# An antibody Fv against the tail terminator

The target is the tail terminator: MKPPDLHTLVAHHLAELLGVPVVSTRPEGETAPSKFVRIISTGGAGRYGRVFQGIQLTISSYAGSAATARDLAMQVDEAMNGLPVSPLPVSKVTGNTPSDDPDPQTDQARYSATYQLTTLIS

The starting Fv, numbered sequentially along each chain: VH: QVQLVESGGGSVQPGRSLRLSCEASGFVFGINTMHWVRQPPGKGLEWVSSINTNGGETAYADSVKGRFTISRDNARNSLYLQMNSLRLEDTAFYYCAKLPFPGLIGDNVDDYWGQGTLVTVSS VL: QSVLTQPPSASGTPGQRVTISCSGSSSISDDVVFYWYQQLPGTAPKLLIYRNNKRPSGVPDRFSGSRSGTSASLAISGLRSEDEADYYCAATSESNKYSWVFGTGTKVTVL

Predicted complex (target, then binder):
């Protein structure tokens, strides 16, 4: 049995729920959106037991200002903490409070948090 | 394997009602916006209606507004179309579909269609 | 209501390039995203092109899409007999992603 691809499922869920673009690679160029969410898989506990998998996602919320980026990050945080009661196969979520984290290369306003997700493999 | 299975089609007279059902499996139904698309026999595709993940947003083609109602039951992985005040021009195959979602950027794109159920409206 | 107009038919011989236009009406918004579908006889439509010019896995690179303003184009290079089908453009907008429109359809004949 293949473990679910939680990165892809969470990206889809956030895009549908929040109505903003969700990406893995920061968009570049004149047409890049100023408001978007970036998701990066950053590890996790891996498989343990025959039925569980832990993964870690770092989620960055970009917007035109720090205030707007914080507002987006709080919506993301609410959605992430709601995953165990969502249709996704996530049994547990833990994470830190989103924090001000301007992009060091572009100085774009962004807020970031890291979430640990536990899923049933079944 | 993804499956979308429509049912509830049939022949009815103008002015009558039908209710279409679609049973979904093989994907996470409750996080997907769902659609009905129709195709009159020998003619082109026409988008009919959509419903977002929790039913809070719906959309309808102008040709069906006020007559058709889309709904879903996420606990049953089911999508529905209530069709009232049916007209001759509503004769078509009706597809249950998951269409691509434009906000998701990347290599993963999902596009799933059922086989369709025939609705015939005739005197 | 938005309308996407396609030529009713197009034809070519094997190996030729066929293009299909998809012209948006004046009511179609500037932020639309175009899609293309292939429909073989007796089957459900199959996605060929998404987000204007991207191909899903399994679609040959001889199918390509492009966009100019509120219009789109599908090109079929190296035309093969199995490409004989109906083709539909479709659109939705990033700001109004729940409403879709399909084009009028083009029947491609391989001579």
């Amino acid at each position: 049995m293949k473990p679910p691809d939680l990165h892809t499922l969470v990206a889809h869920h956030l895009a549908e729920l929040l109505g903003v673009p969700v990406v893995s690679t920061r968009p570049e160029g004149e047409t890049a959106p100023s408001k978007f969410v970036r998701i990066i898989s950053t590890g996790g506990a891996g498989r343990y037991g025959r039925v569980f998998q832990g993964i870690q996602l770092t989620i960055s919320s970009y917007a035109g200002s720090a205030a707007t980026a914080r507002d987006l990050a709080m919506q993301v945080d609410e959605a992430m903490n709601g995953l165990p009661v969502s249709p996704l196969p996530v049994s547990k979520v833990t994470g830190n409070t989103p924090s001000d984290d301007p992009d060091p290369q572009t100085d774009q306003a962004r807020y970031s948090a890291t979430y640990q997700l536990t899923t049933l493999i079944s | 394997q993804v499956q979308l299975v429509e049912s509830g089609g049939g022949s009815v007279q103008p002015g009558r009602s039908l209710r279409l059902s679609c049973e979904a499996s093989g994907f996470v139904f409750g996080i997907n916006t769902m659609h009905w698309v129709r195709q009159p026999p020998g003619k082109g595709l026409e988008w009919v209606s959509s419903i977002n993940t929790n039913g809070g947003e719906t959309a309808y083609a102008d040709s069906v507004k006020g007559r058709f109602t889309i709904s879903r039951d996420n606990a049953r992985n089911s999508l529905y179309l209530q069709m009232n005040s049916l007209r001759l021009e509503d004769t078509a195959f009706y597809y249950c579909a998951k269409l691509p979602f434009p906000g998701l950027i990347g290599d993963n794109v999902d596009d799933y269609w059922g086989q369709g159920t025939l609705v015939t409206v005739s005197s | 209501q938005s309308v996407l107009t396609q030529p009713p038919s197009a034809s070519g011989t094997p190996g030729q390039r066929v293009t299909i236009s998809c012209s948006g009406s004046s009511s179609i918004s500037d932020d639309v995203v175009f899609y293309w579908y292939q429909q073989l006889p007796g089957t459900a439509p199959k996605l060929l092109i998404y987000r204007n010019n991207k191909r899903p896995s399994g679609v040959p690179d001889r199918f390509s899409g492009s966009r100019s303003g509120t219009s789109a184009s599908l090109a079929i290079s190296g035309l093969r007999s199995e490409d004989e089908a109906d083709y539909y453009c479709a659109a939705t907008s990033e700001s109004n992603k729940y409403s879709w429109v399909f084009g009028t359809g083009t029947k491609v004949t391989v001579l």

All structures and binding outcomes here are computed predictions, and none has been measured.

## CDR-H1 and the tip of CDR-H3

The first mutant combines VH I31F, K98L and I105L. VH Ile31 sits among target His12, His13, Pro87 and Leu88, VH Lys98 grazes target His12, and VH Ile105 rests on target Val23. According to the prediction, it binds far worse than the starting design, which remains the incumbent. The model finds no reliable placement for it, so we cannot say which mutation does the damage.

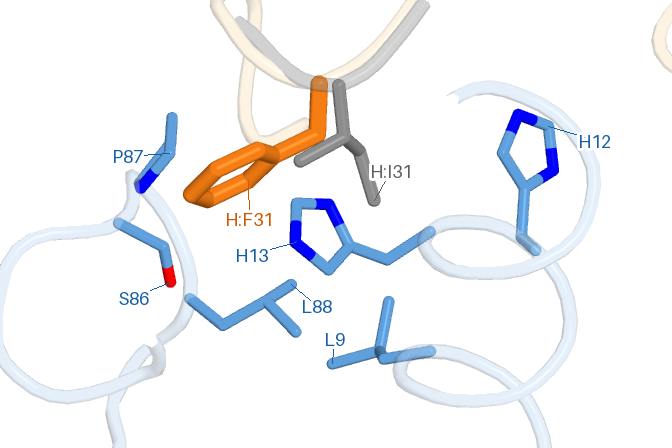
VH I31F, laid onto the earlier pose near target His12, His13, Pro87 and Leu88, with the old side chain gray, the new one orange and target residues blue. Dashes in these pictures mark polar contacts in a single prediction; some don't hold up in repeat predictions, and the text doesn't count them.

Next come VH V28T and G103L. VH Val28 touches target Pro87, while VH Gly103 makes a backbone hydrogen bond with target Val22. Predicted binding goes up sharply, and both mutations are carried forward. VH Thr28 still meets Pro87. VH Leu103 keeps the hydrogen bond and covers target Gly19, Val20 and Pro21, and VH Ile105 adds its own backbone bond to Val22. Burying this nonpolar loop probably helps, though the pair alone cannot apportion credit.

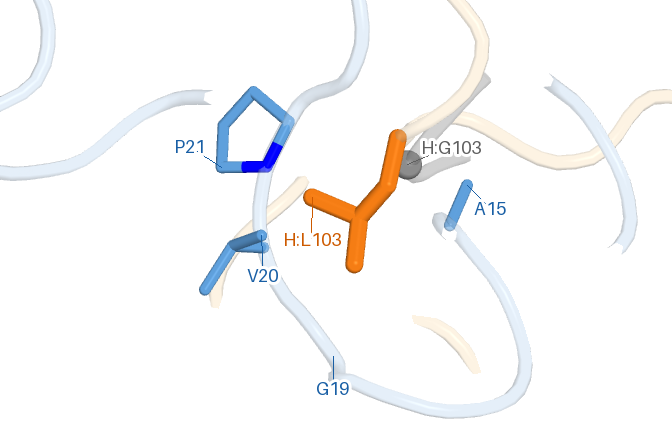
VH G103L beside target Gly19, Val20 and Pro21.

VH L103F puts an aromatic ring in place of the leucine covering that loop. In the model, it greatly destabilizes the complex. VH Phe103 touches only target Pro21 and loses the Val22 bond, and a new salt bridge from VH Lys98 to target Glu16 does not compensate. The ring seems to fit this surface less well.

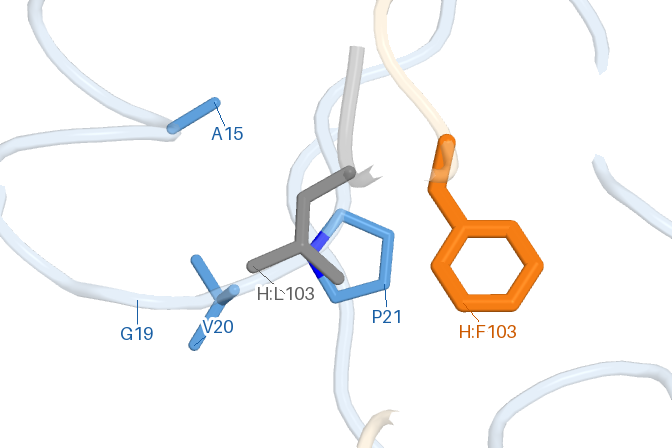
VH L103F beside target Gly19, Val20 and Pro21.

Another mutant combines VH L103F with T28I and T53I, also replacing the threonines against target Pro87 and Glu16. This Fv is predicted to stick less well than the incumbent. VH Ile28 and Ile53 additionally reach target Leu9 and Leu17, respectively, and this time VH Phe103 keeps all of the leucine's contacts. The contacts therefore do not explain the loss, although the phenylalanine is a reasonable suspect.

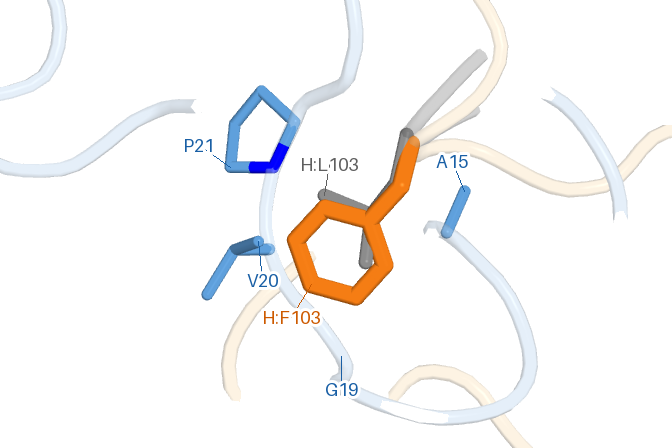
VH L103F in the triple mutant, with target Gly19, Val20 and Pro21.

VH T33Y and L104G change two residues facing the target helix: the threonine hydrogen-bonds to its Glu16, and the leucine lies against its Ala11 and His12. The prediction has this mutant binding far worse than the incumbent. No dependable pose emerges. Replacing a small hydrogen-bonding residue with a ring could be costly, as could stripping away the leucine side chain, but the effects cannot be separated.

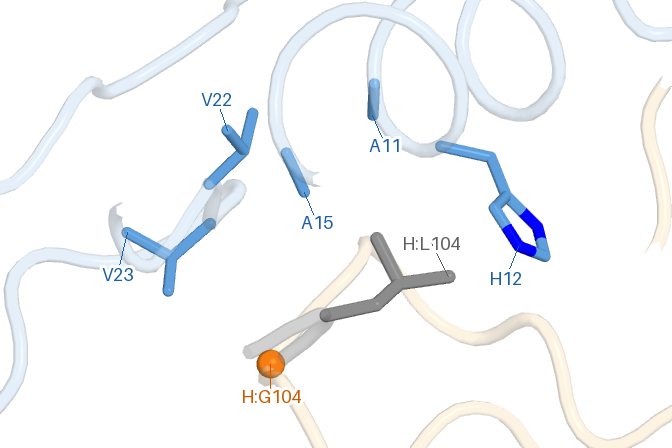
VH L104G near target Ala11, His12 and Ala15.

VH L103G removes the side chain lying over target Gly19 to Pro21, leaving VH Thr28 as the only difference from the start. Computed binding falls steeply, and the Fv can no longer be placed with confidence. This reversion isolates VH Leu103 as important to the incumbent, probably because it both covers the target loop and restrains a backbone that glycine leaves flexible.

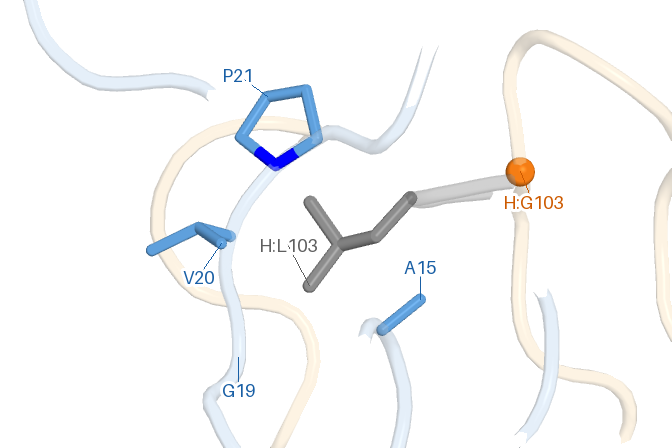
VH L103G beside target Gly19, Val20 and Pro21.

## Along the target helix and its surroundings

VH T53R puts a long, charged side chain where threonine touches target Glu16. The modelled complex is about as stable as before, so the incumbent stays. VH Arg53 hydrogen-bonds to both the backbone and side chain of target His13 and lies against Glu16 and Leu17. The cost of desolvating and ordering an arginine may offset those bonds.

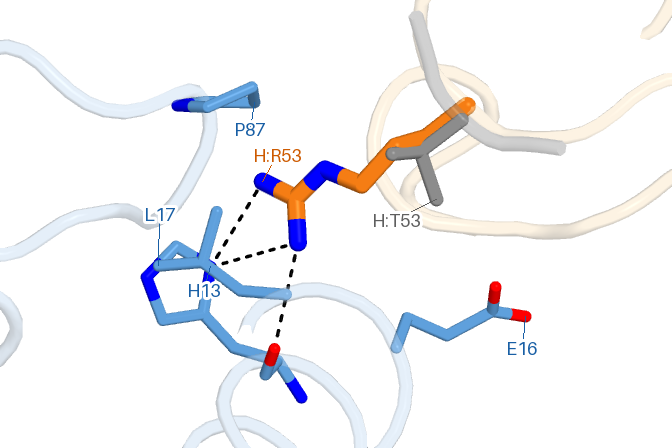
VH T53R with target His13, Glu16 and Leu17.

VH G106I adds a branched side chain where glycine only brushes target Ser24. The Fv bearing it is expected to stick better, and it becomes the incumbent. VH Ile106 reaches target Thr8, near the start of the helix, so the gain plausibly comes from filling space that glycine leaves empty.

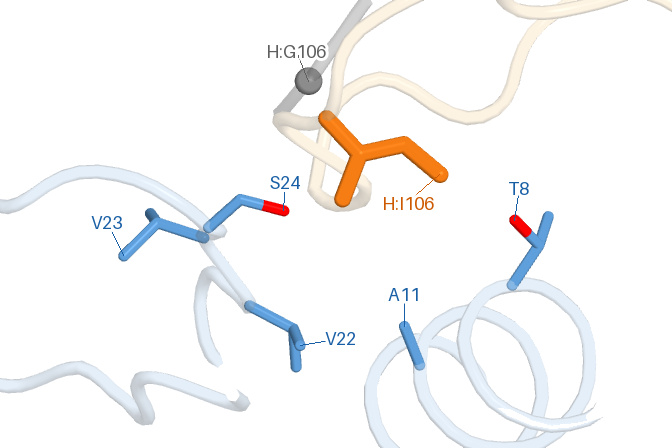
VH G106I with target Thr8, Ala11 and Ser24.

In CDR-H1, VH G30V and I31M replace a glycine that skims target Pro87 and the isoleucine lodged among target His12, His13, Pro87 and Leu88. By the prediction, this mutant binds worse than the incumbent. VH Val30 still hardly meets the target. VH Met31 reaches target Leu9 and trades packing against His12 for a backbone hydrogen bond. Elsewhere, VH Thr33 loses its backbone bond to target Glu16 and VH Ile106 leaves target Thr8, suggesting that the Fv sits differently on the helix.

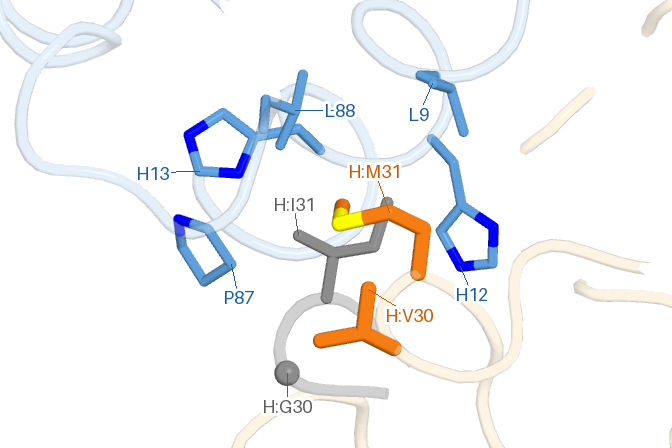
VH G30V and I31M near target Leu9, His12, His13, Pro87 and Leu88.

VL N52D introduces a negative charge at a CDR-L2 position with no consistent target contact. Predicted binding stays essentially put, and the mutation is not kept. VL Asp52 does not engage the target either. A backbone bond that the incumbent makes between VH Ile105 and target Ser24 disappears, apparently at little cost.

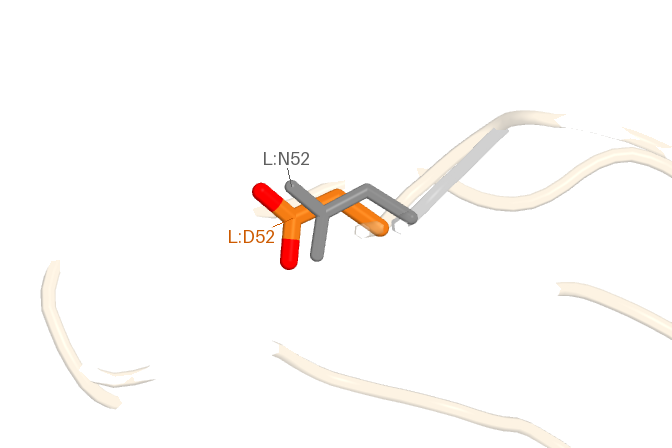
VL N52D, with no target residue close enough to be drawn.

VH L104I swaps the leucine against target Ala11 and His12 for its isomer. The computed result is a much less stable complex. VH Ile104 keeps His12 but shifts from Ala11 to Ala15, and the bond to target Ser24 goes again. Since the previous mutant tolerates losing that bond, the likelier cause is an altered fit against the helix, with Ala11 left uncovered.

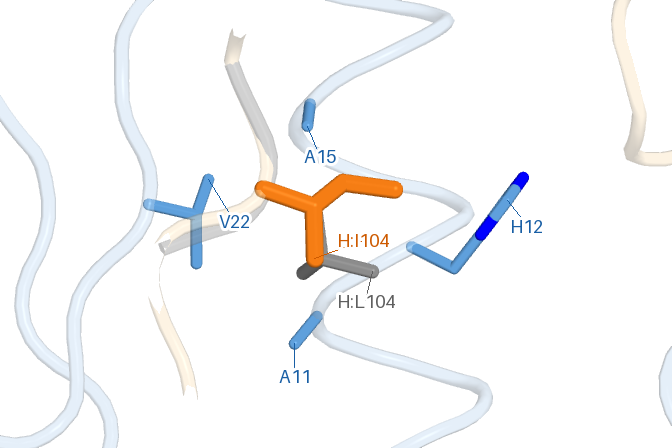
VH L104I against target Ala11, His12 and Ala15.

VH I106H replaces the isoleucine on target Thr8 with a polar ring. This Fv is predicted to hold the target less well than the incumbent. VH His106 still touches Thr8, and only the bond from VH Ile105 to target Ser24 is lost, so the contacts explain little. Histidine may simply cost more to bury here.

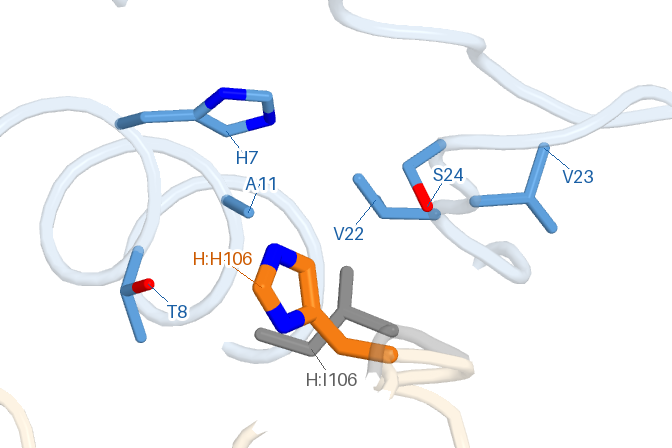
VH I106H near target Thr8, Ala11 and Ser24.

## Where the helix meets the target loops

VH I31H makes the same substitution at the isoleucine bridging the target's helical His12 and His13 and its loop residues Pro87 and Leu88. According to the model, the mutant binds worse than the incumbent. VH His31 hydrogen-bonds to the Leu88 backbone and, through its own backbone, to His12. It reaches target Leu9 but stops packing against either histidine, and VH Thr33 loses its backbone bond to target Glu16. The site appears to value isoleucine's compact, nonpolar shape above extra hydrogen bonds.

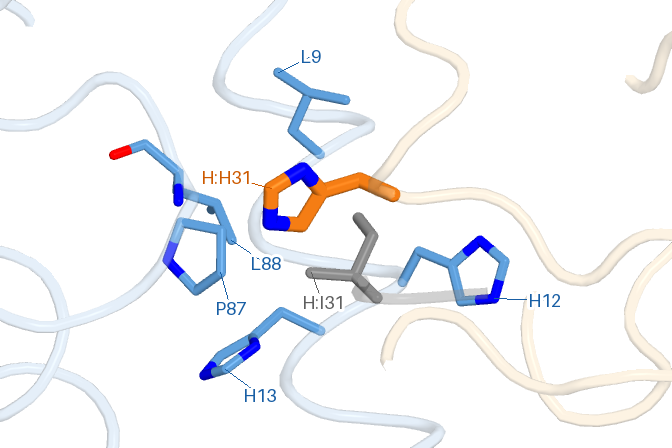
VH I31H among target Leu9, His12, His13, Pro87 and Leu88.

VH T33I and I105Y come together. The threonine bonds to target Glu16 through both backbone and side chain, while the isoleucine lies on target Val23 and pairs its backbone with Val22 and Ser24. Modelled binding goes down. VH Ile33 touches Glu16 without either bond, though VL Tyr98 supplies one. VH Tyr105 spreads onto target Pro21 and Pro33 and loses the Ser24 bond. Depriving the carboxylate of its threonine partner is a plausible cause, but neither mutation is tested alone.

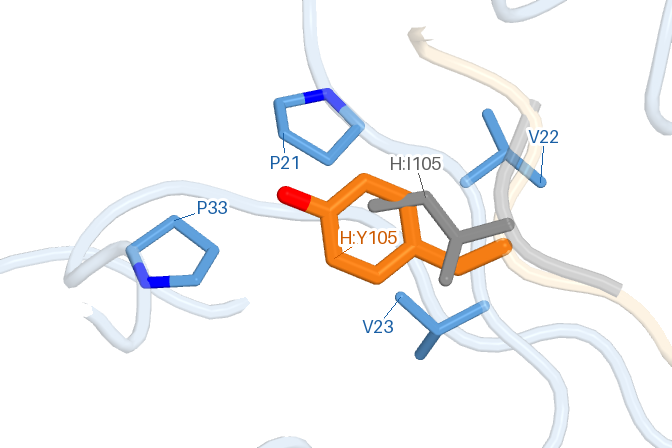
VH I105Y with target Pro21, Val22, Val23 and Pro33.

VH G30L and L103Y enlarge the glycine at the edge of target Pro87 and the leucine over target Gly19 to Pro21. Together they are predicted to destabilize the complex severely. VH Tyr103 retains the leucine's contacts. VH Leu30 now lies on Pro87, but VH Thr28 and Ile31 both lose it, and VH Thr33 loses its backbone bond to target Glu16. The new leucine may displace its neighbors, and the tyrosine may share phenylalanine's difficulty.

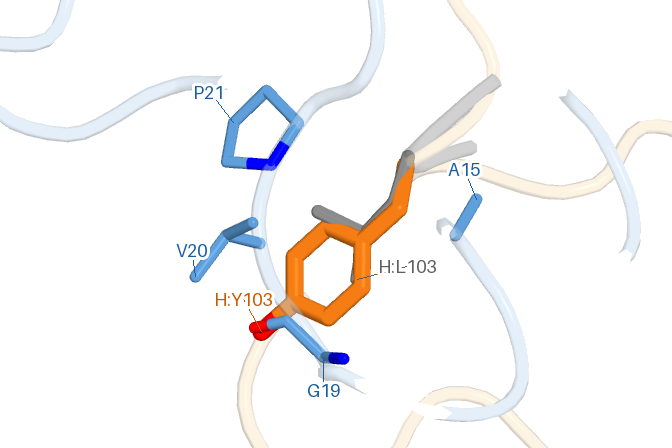
VH L103Y beside target Gly19, Val20 and Pro21.

VH T53R and L104T are combined with VL N52D. VH Thr53 touches target Glu16, VH Leu104 covers target Ala11 and His12, and VL Asn52 has no regular partner on the target. The Fv bearing all three is predicted to stick better and replaces the incumbent. VH Arg53 again bonds to target His13 and touches Leu17, VH Thr104 hydrogen-bonds to His12, and VL Asp52 stays out of contact. VH Ile106 takes over Ala11, while VH Phe101 gains His12. Because the other two mutations are each about neutral alone, VH L104T is a tempting explanation, but it is never isolated and they may cooperate.

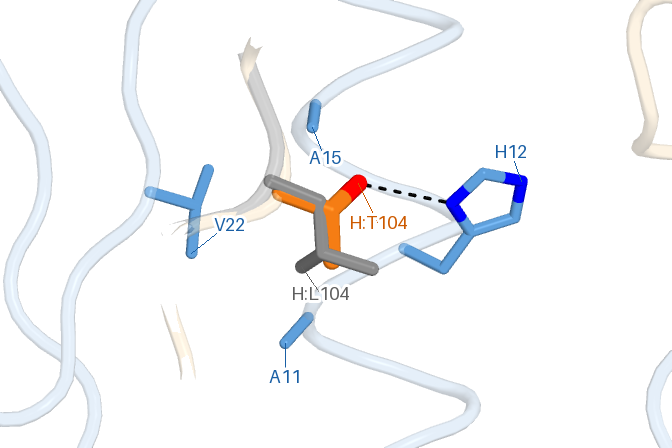
VH L104T with target Ala11, His12 and Ala15.

## The interface as a whole

The best design carries VH V28T, T53R, G103L, L104T and G106I, plus VL N52D. It is predicted to bind far better than the start, with a confidently modelled interface.

Its sequence is: VH: QVQLVESGGGSVQPGRSLRLSCEASGFTFGINTMHWVRQPPGKGLEWVSSINRNGGETAYADSVKGRFTISRDNARNSLYLQMNSLRLEDTAFYYCAKLPFPLTIIDNVDDYWGQGTLVTVSS VL: QSVLTQPPSASGTPGQRVTISCSGSSSISDDVVFYWYQQLPGTAPKLLIYRDNKRPSGVPDRFSGSRSGTSASLAISGLRSEDEADYYCAATSESNKYSWVFGTGTKVTVL

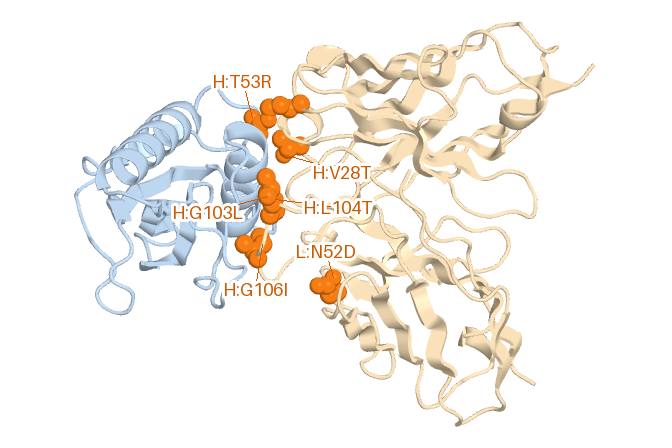
The final complex, with the target pale blue, the binder pale orange and side chains that differ from the start as orange spheres.

The predictions favor a binder that grips the target helix from Thr8 to Leu17 along with the neighboring loops, here entirely through VH. Along the loop following the helix, they favor backbone pairing supported by aliphatic side chains: VH Leu103 covers target Gly19 to Pro21 and bonds to Val22, while VH Ile105 covers target Val23 and bonds to Val22 and Ser24. Isoleucine is also preferred at VH 106, against target Thr8 and Ala11, and at VH 31, between the helix histidines and target Pro87 and Leu88.

On the helix's polar side chains, the best model places hydrogen-bonding partners: VH Thr33 for target Glu16, VH Asn32 and Thr104 for target His12, and VH Arg53 for target His13, with VH Phe101 packed alongside. VH Thr104 and Arg53 show a predicted benefit only within the triple mutant.

The predictions disfavor glycine or aromatic rings at VH 103, isoleucine at VH 104, and histidine at VH 31 or 106. Enlarging VH Gly30 or replacing VH Thr33 also looks risky, though that evidence comes only from combined mutations. Added contacts are a poor guide here, since several bulkier residues touch more of the target in mutants predicted to bind less well.